# Redesigning an antibody Fv against an MmcQ/YjbR family protein

The target is an MmcQ/YjbR family DNA-binding protein from Actinomycetospora.

Target sequence: MATIEDVLSLGSSLERSYPVHVRRCLKFRVGQIVYVAFSLDETVMGFAFPKEERAALVAAQPDRFRLPRASELRFHWVEADLATLDPVEAREFVVDAWRMVVPKKLTRAYDLAHPHGPG

Starting Fv, numbered sequentially along each chain: VH: QVQLQESGGDLVKPGGSLRLSCAASGFTSKYDYDNWVRQAPGKGLEWLSSILNDGSDINYADSVKGRFTISRDNAKNSLYLQMNSLRAEDTAVYYCARDDTESWFGIYFLYWGQGTLVTVSS VL: QSALTQPPSASGSPGQSVTISCTGTSSDIGGRNFVSWYQQHPGKAPKLMIYEDSMRPSGVPDRFSGSKSGNTASLTVSGLQAEDEADYFCSSNINEEYLVFGGGTKLTVL

Here is the predicted structure of the unmutated complex.
């Protein structure tokens, strides 16, 4: 079962990434772009995810993932219940979300340094 | 249905103090923020302060930090703004407003009170 | 905080459409920040007309529509009616936290 503690170090260590609290909710940003955010009770992780692929993800695993509210559907974004994720897959979602918000040069450098993923 | 009503606006001399109240009823979500927003005569809106409904998170705009204090009394379902060291530029209609904390990306005020006028003048 | 720029006035005849612009920067409207629009009749509290760029609260007619492109948000009022005569304010977040408002646009129905 994943928690914020399983991904928190990635929010500060990924290139150009920093964690912040906005209205008490933890978020990971690159510049002004939020790519991961957590609900106030820390049970839900929202994260950048291709909007072209998320309907299939939610349909395949509706007890783990859900679409954001209607007004947010225009963003590349999806929500997961943290308790339904294992820590390894939670970290992989965080890194994939980060890849969506940085130049490919940085993602290639990361991949070369981490050939087996974030661990 | 959320309903908000302000009271306590008055004429006050510079350097004076005033306490505004906002009677609130109804609930929208577990984590609603209540806010104070003001509008100087003929001008736009300025956000001043917010407080989470359990009192655990309080924020202030730089223009009022150190002079204004937001608070709640949940037993009375009331929001307060204590304004000290008032200045002429604090002359405005003061509104209480409530926002929806469930949005990932935005703040907006669905519920507003009717406003109460504060005039700071010699 | 960045000021949001609105035209000071706009006008149209009954039945026409009017678009009110709200221009900011990449730090507010141009970022991943939502825009909201408020209507204010004289002596009344602001009323939320559009939230989250383009969504309407319950009870707001669909002739009010919002959009955003780049650093500019737009409110379009179609099928103008006399009661639409009011001030209109845009707002945006900065970093999902701060709210800034535009200076307002007075809409006159001719």
């Amino acid at each position: 079962m994943a928690t914020i503690e399983d991904v928190l170090s990635l929010g500060s260590s990924l290139e150009r990434s920093y964690p912040v609290h906005v209205r008490r909710c933890l978020k990971f940003r690159v510049g002004q772009i939020v790519y991961v955010a957590f609900s106030l009770d820390e049970t839900v992780m929202g994260f950048a995810f291709p909007k072209e692929e998320r309907a299939a993800l939610v349909a395949a695993q509706p007890d783990r993932f859900r679409l954001p509210r209607a007004s947010e559907l225009r963003f590349h974004w999806v929500e997961a219940d943290l308790a339904t994720l294992d820590p390894v897959e939670a970290r992989e979602f965080v890194v994939d979300a980060w890849r969506m918000v940085v130049p490919k040069k940085l993602t290639r450098a990361y991949d070369l340094a981490h050939p087996h993923g974030p661990g | 249905q959320v309903q908000l009503q302000e009271s306590g606006g008055d004429l006050v001399k510079p350097g004076g103090s005033l306490r505004l109240s906002c009677a609130a009823s109804g609930f929208t979500s577990k984590y609603d923020y209540d806010n104070w927003v003001r509008q100087a005569p003929g001008k736009g809106l300025e956000w001043l302060s917010s407080i989470l409904n359990d009192g655990s998170d309080i924020n202030y705009a730089d223009s009022v930090k150190g002079r204004f204090t937001i608070s709640r009394d949940n037993a009375k379902n009331s929001l307060y703004l204590q304004m000290n060291s008032l200045r002429a530029e604090d002359t405005a209609v003061y509104y209480c407003a409530r926002d929806d904390t469930e949005s990932w990306f935005g703040i907006y005020f669905l519920y507003w009170g009717q406003g109460t006028l504060v005039t700071v003048s010699s | 905080q960045s000021a949001l720029t609105q035209p000071p006035s706009a006008s149209g005849s009954p039945g026409q459409s009017v678009t009110i612009s709200c221009t900011g920067t990449s730090s507010d409207i141009g970022g991943r920040n939502f825009v909201s629009w408020y209507q204010q009749h004289p002596g009344k509290a602001p009323k939320l007309m559009i939230y989250e760029d383009s969504m309407r609260p319950s009870g707001v007619p669909d002739r009010f529509s919002g959009s955003k492109s780049g650093n500019t948000a737009s409110l379009t009022v179609s099928g103008l009616q006399a009661e639409d005569e009011a001030d209109y304010f845009c707002s945006s977040n900065i970093n999902e936290e701060y709210l800034v408002f535009g200076g307002g646009t007075k809409l006159t129905v001719l």

All structures and binding effects described here come from computation, and none has been measured.

## Heavy-chain D100→E/S103→G

Predicted binding is essentially unchanged by these CDR-H3 replacements, so the starting Fv remains the working design. Heavy-chain D100 forms a salt bridge with target R69, whereas the longer glutamate only grazes it. Serine and glycine at position 103 both lie at the fringe of target R69 and E72. The salt bridge therefore seems dispensable in this setting.

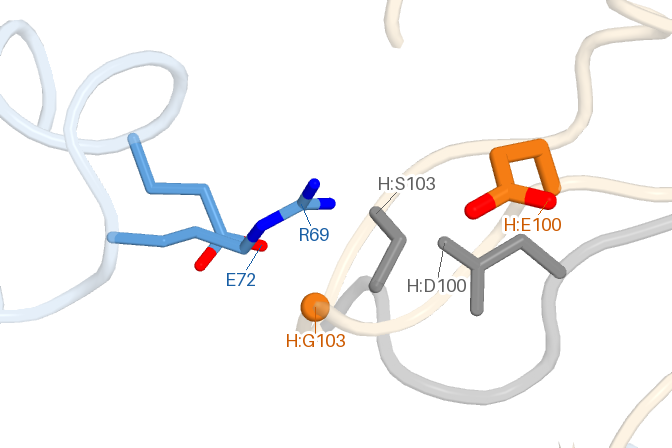
Heavy-chain D100→E/S103→G beside target R69 and E72, with old side chains in gray, new ones in orange and target residues in blue. Here and below, any dashes link polar atoms that lie close in one sampled model; the description keeps to bonds found in a majority of the models.

## Light-chain S26→Y/E97→M

This variant performs about as well as the working design in silico and is not kept. In CDR-L1, S26 skims target Q32, and tyrosine merely skims target I33 instead. In CDR-L3, methionine rests against target V22 just as E97 does, suggesting that this contact needs no charge.

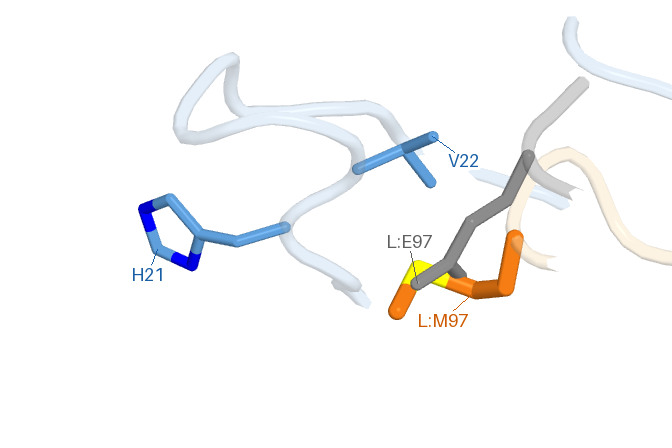
Light-chain E97→M with target H21 and V22.

## Heavy-chain Y33→D and light-chain E52→A/D53→V

Predicted binding is reduced, and the variant is dropped. In the working design, heavy-chain Y33 of CDR-H1 lies against target R23 and hydrogen-bonds to its backbone. In CDR-L2, light-chain E52 pairs with target R69 and hydrogen-bonds to S71, while light-chain D53 pairs with target R74.

The variant cannot be placed reliably on the target, so its contacts are unknown. Removing an aromatic ring and the acidic partners of these arginines is a plausible cause, though no single replacement can be blamed.

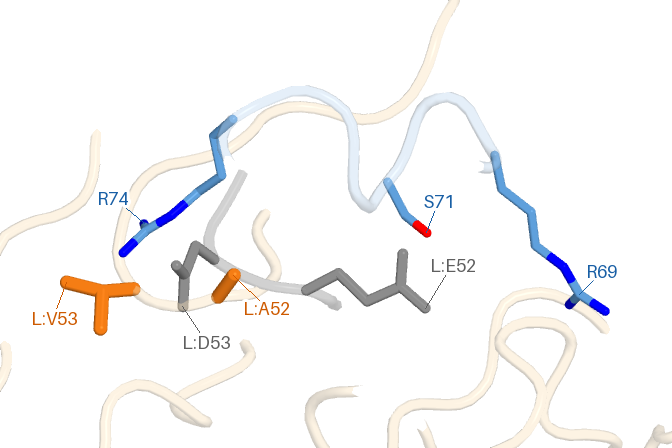
Light-chain E52→A/D53→V with target R69, S71 and R74.

## Heavy-chain F109→L and light-chain R32→Q

This pair is expected to enhance affinity and becomes the working design. Heavy-chain position 109, in CDR-H3, makes no lasting target contact with either side chain. In CDR-L1, glutamine preserves the arginine's hydrogen bond to the backbone of target V34 and its contact with F75, and adds packing against target I33 and V34.

The backbones of light-chain G31 and N33 now hydrogen-bond to target R74, although light-chain E96 loses its salt bridge to target R29. A shorter, neutral side chain may settle more easily on this arginine-rich surface, but an indirect effect of heavy-chain L109 cannot be excluded.

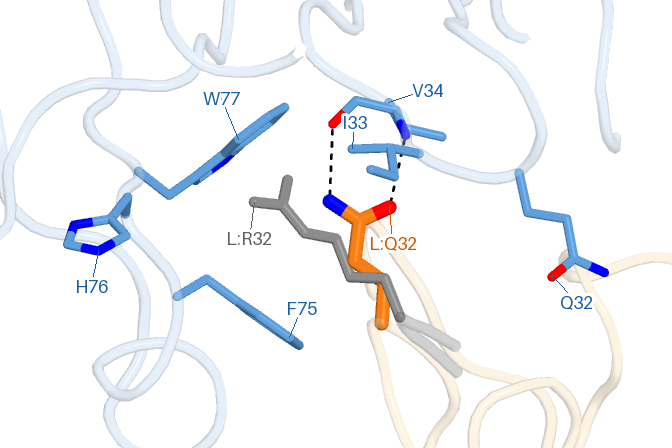
Light-chain R32→Q with target Q32, I33, V34, F75, H76 and W77.

## Heavy-chain T101→F and light-chain E52→G

The variant underperforms in silico and is set aside. In CDR-H3, phenylalanine turns a glancing contact with target R23 into real packing. Glycine in CDR-L2, however, gives up the salt bridge to target R69 and the hydrogen bond to S71. Heavy-chain L52 also loses contact with target R24. The missing carboxylate is the likeliest cost, although it is not tested alone.

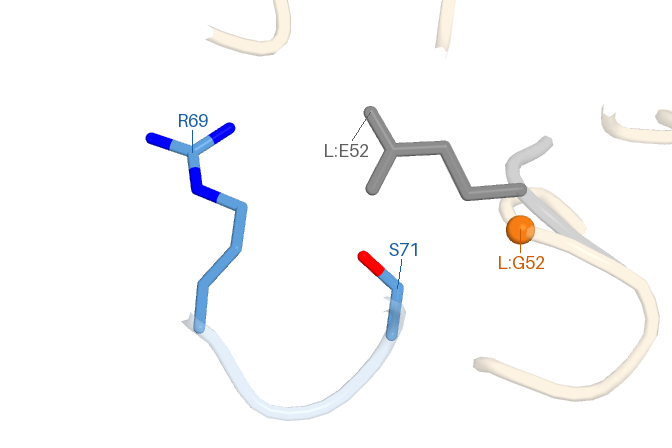
Light-chain E52→G with target R69 and S71.

## Light-chain G31→Y

Predicted binding is improved, and this replacement joins the working design. Glycine in CDR-L1 offers only a backbone hydrogen bond to target R74. Tyrosine retains it, lays its ring against target F75 and hydrogen-bonds to the backbone of target H76. Elsewhere, light-chain S27 gains a backbone hydrogen bond to target Q32, and light-chain E96 recovers its bridge to target R29.

Here the gain belongs to one replacement. Tyrosine probably suits the site because it offers both an aromatic face and a polar tip.

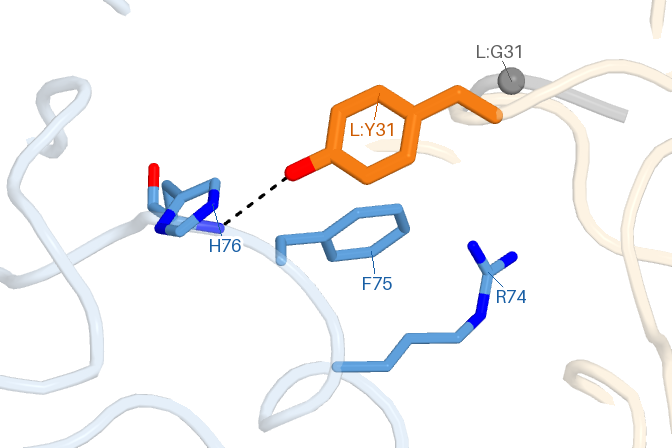
Light-chain G31→Y with target R74, F75 and H76.

## Heavy-chain N53→D/S103→F

Expected affinity stays about level, and the working design stands. Position 53 in CDR-H2 has no persistent target contact before or after. Heavy-chain S103 by now hydrogen-bonds to target E72, while phenylalanine finds no steady partner. Heavy-chain W104 slips away from target A37 and F38, but heavy-chain Y31 gains contacts with target R23 and R24, perhaps in compensation.

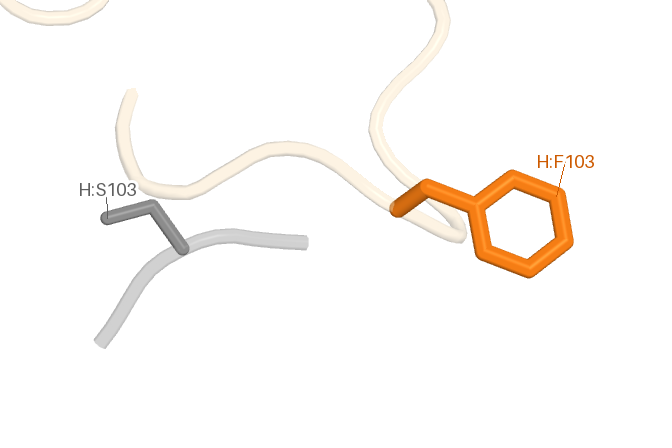
Heavy-chain S103→F, with the old binder overlaid on the new pose and no target residue near enough to draw.

## Heavy-chain Y33→T and light-chain E52→R/N95→M

These replacements are predicted to destabilize the complex and are not adopted. Heavy-chain T33 still touches target R23 and also hydrogen-bonds to it. Light-chain M95, in CDR-L3, keeps the asparagine's contacts with target R29 and reaches target Q32. Light-chain R52 preserves the hydrogen bond to target S71 but puts a positive charge beside R69, where glutamate made a salt bridge.

Repulsion is a reasonable inference. Alanine, glycine and arginine at light-chain 52 all appear in variants with weaker predicted binding, though always alongside other replacements.

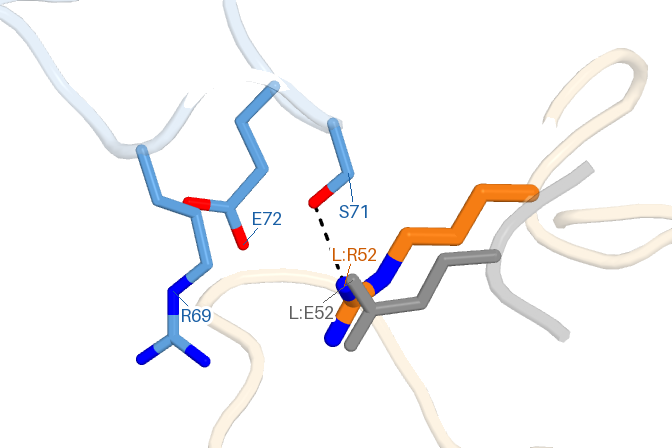
Light-chain E52→R with target R69, S71 and E72.

## Heavy-chain E102→P/W104→L and light-chain E96→Q

This variant outperforms the working design in silico and takes its place. In CDR-H3, W104 contacts a broad patch including target A37, F38, W77 and E79. Leucine keeps only the packing against A37 and a backbone hydrogen bond to target K27. Heavy-chain E102 is marginal to target R69, and proline has no steady contact here. In CDR-L3, glutamine trades salt bridges with target K27 and R29 for a hydrogen bond to R29.

The contacts do not explain the gain, since the interface becomes sparser. Proline might stiffen the loop favorably, but that is conjecture.

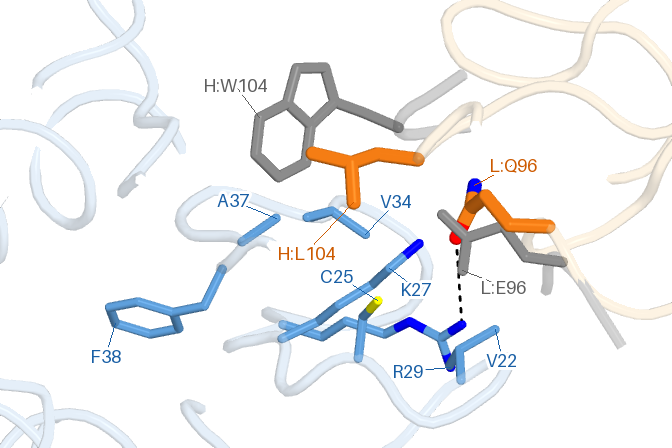
Heavy-chain W104→L and light-chain E96→Q with target V22, C25, K27, R29, V34, A37 and F38.

## Heavy-chain S103→F

On its own, this replacement is expected to reduce affinity, and serine stays. S103 now only brushes target R69 and E72. Phenylalanine reaches target F38 and S39, part of the patch formerly covered by heavy-chain W104, while light-chain Y31 loses its hydrogen bond to target H76.

The earlier variant containing F103 was neutral, so the effect may depend on neighboring loop residues. In neither setting does the added bulk bring a predicted gain.

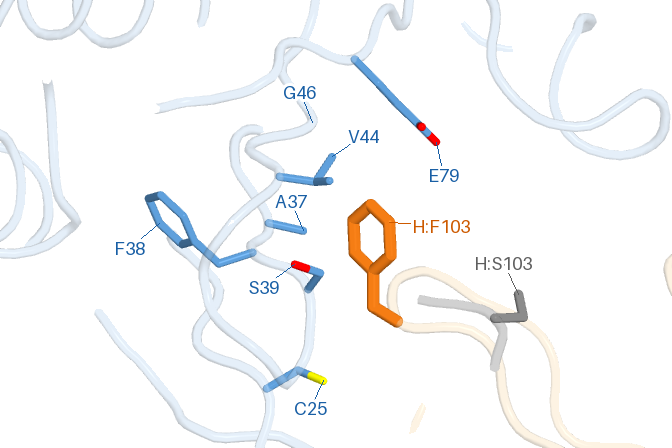
Heavy-chain S103→F, with the old binder overlaid on the new pose, near target C25, A37, F38, S39, V44, G46 and E79.

## Heavy-chain F105→W and light-chain Y31→T/E97→Y

Predicted binding is sharply reduced, and the working design is retained. Heavy-chain F105 of CDR-H3 nestles among target V34, E72, F75 and W77. Light-chain Y31 lies against target I33 and F75, and light-chain E97 touches target V22.

No trustworthy binding geometry emerges for the variant. Tryptophan may fit poorly where phenylalanine sits, and threonine lacks the ring of the beneficial tyrosine, but the replacements cannot be judged separately.

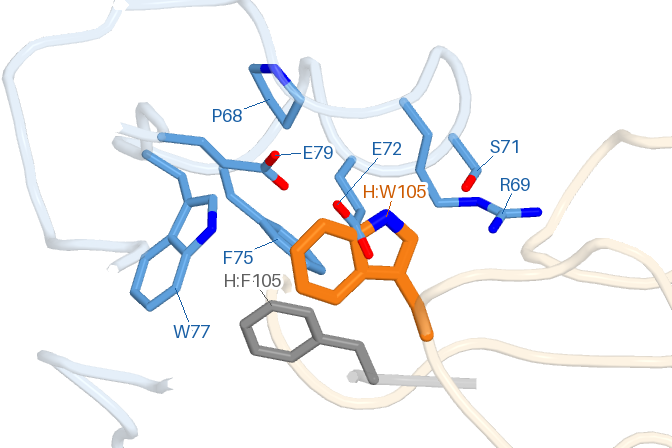
Heavy-chain F105→W, with the variant overlaid on the earlier pose, among target P68, R69, S71, E72, F75, W77 and E79.

## Heavy-chain F105→P and light-chain S27→T

This pair is predicted to destabilize the complex severely and is discarded. Proline removes the ring that meets target V34, F75 and W77, and constrains the backbone. Threonine adds a methyl group where S27 of CDR-L1 hydrogen-bonds to target Q32. Again the docking is too uncertain to read. Both variants that replace heavy-chain F105 fare badly, which suggests, without proving, that the site needs this side chain's shape.

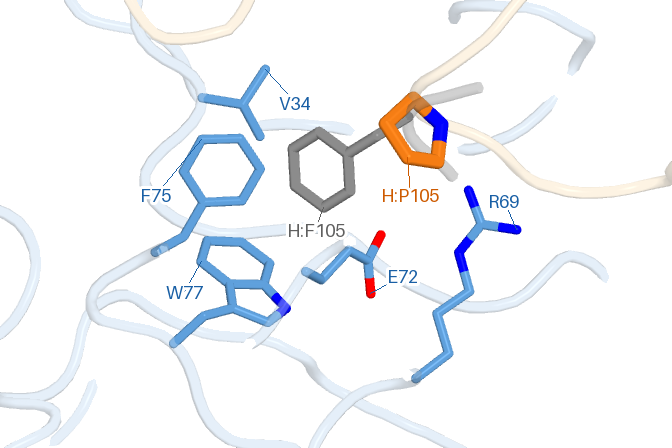
Heavy-chain F105→P with target V34, R69, E72, F75 and W77.

## Light-chain Q32→R/Q96→E

Restoring these starting residues greatly reduces predicted binding, so both glutamines stay. In the working design, light-chain Q32 engages target V34 and F75, and light-chain Q96 hydrogen-bonds to target R29. The variant has no dependable modelled position on the target. Since the starting Fv accommodates both charged residues, their cost probably depends on the replacements made since.

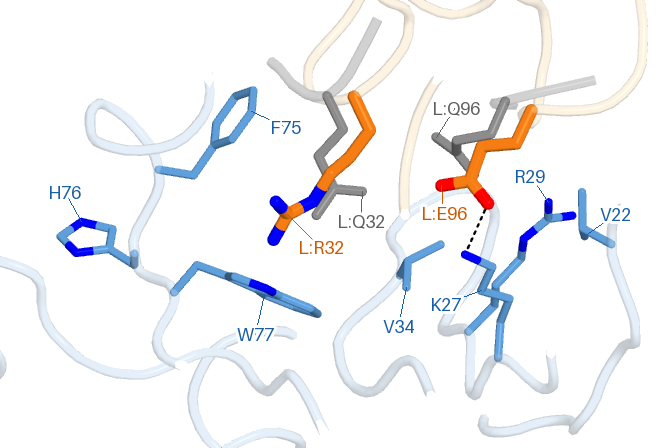
Light-chain Q32→R/Q96→E with target V22, K27, R29, V34, F75, H76 and W77.

## Heavy-chain L52→S/D99→E

The variant is expected to enhance affinity and becomes the working design. Serine in CDR-H2 touches target R24 as leucine did, and glutamate in CDR-H3 maintains the salt bridge to target R23. Heavy-chain Y33 and the backbone of heavy-chain K30 gain hydrogen bonds to target R24. Meanwhile, light-chain Y31 shifts from target F75 and H76 toward Q32, and light-chain Q96 loses its bond to target R29.

The smaller serine may leave R24 room to find polar partners, though the longer glutamate could contribute too.

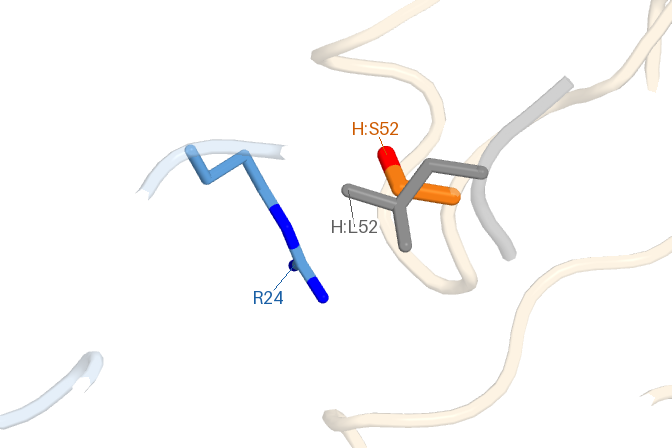
Heavy-chain L52→S with target R24.

## The resulting Fv

This last variant is the best overall, with predicted binding far better than the starting Fv's and a confidently modelled interface. It carries heavy-chain L52→S/D99→E/E102→P/W104→L/F109→L and light-chain G31→Y/R32→Q/E96→Q.

Final sequence: VH: QVQLQESGGDLVKPGGSLRLSCAASGFTSKYDYDNWVRQAPGKGLEWLSSISNDGSDINYADSVKGRFTISRDNAKNSLYLQMNSLRAEDTAVYYCAREDTPSLFGIYLLYWGQGTLVTVSS VL: QSALTQPPSASGSPGQSVTISCTGTSSDIGYQNFVSWYQQHPGKAPKLMIYEDSMRPSGVPDRFSGSKSGNTASLTVSGLQAEDEADYFCSSNINQEYLVFGGGTKLTVL

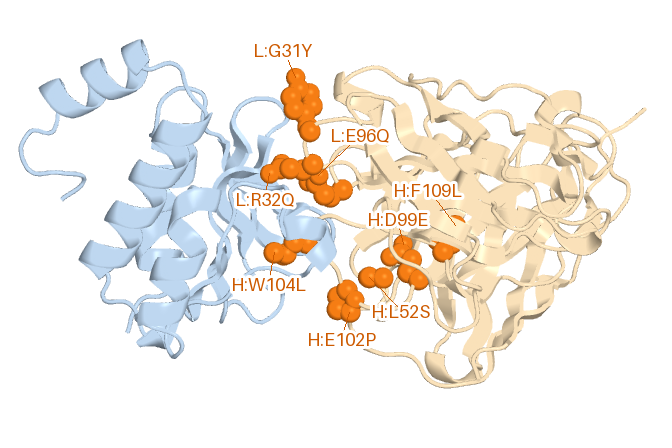
The final complex, with the target in pale blue, the binder in pale orange and side chains that differ from the start as orange spheres.

## What this target wants from a binder

The predictions favor acidic partners for the target's arginines. In the final model, heavy-chain E99 and D54 pair with target R23 and R24, while light-chain E52, D53 and E97 pair with target R69, R74 and R29. Of these, light-chain E52 has the most support from the variants. Around target R23 and R24, the favored arrangement also includes heavy-chain Y33 and a small, polar heavy-chain S52.

At the hydrophobic patch of target V34, F75 and W77, the predictions favor phenylalanine at heavy-chain 105, with neutral glutamine at light-chain 32 and tyrosine at light-chain 31 nearby. The preferred combination also has proline and leucine at heavy-chain 102 and 104, and glutamine at light-chain 96.

They argue against removing or reversing the charge at light-chain 52, replacing heavy-chain F105, putting phenylalanine at heavy-chain 103, and restoring light-chain R32 and E96 together. Extra contacts alone do not ensure better predicted binding, and most of these preferences rest on replacements made in combination.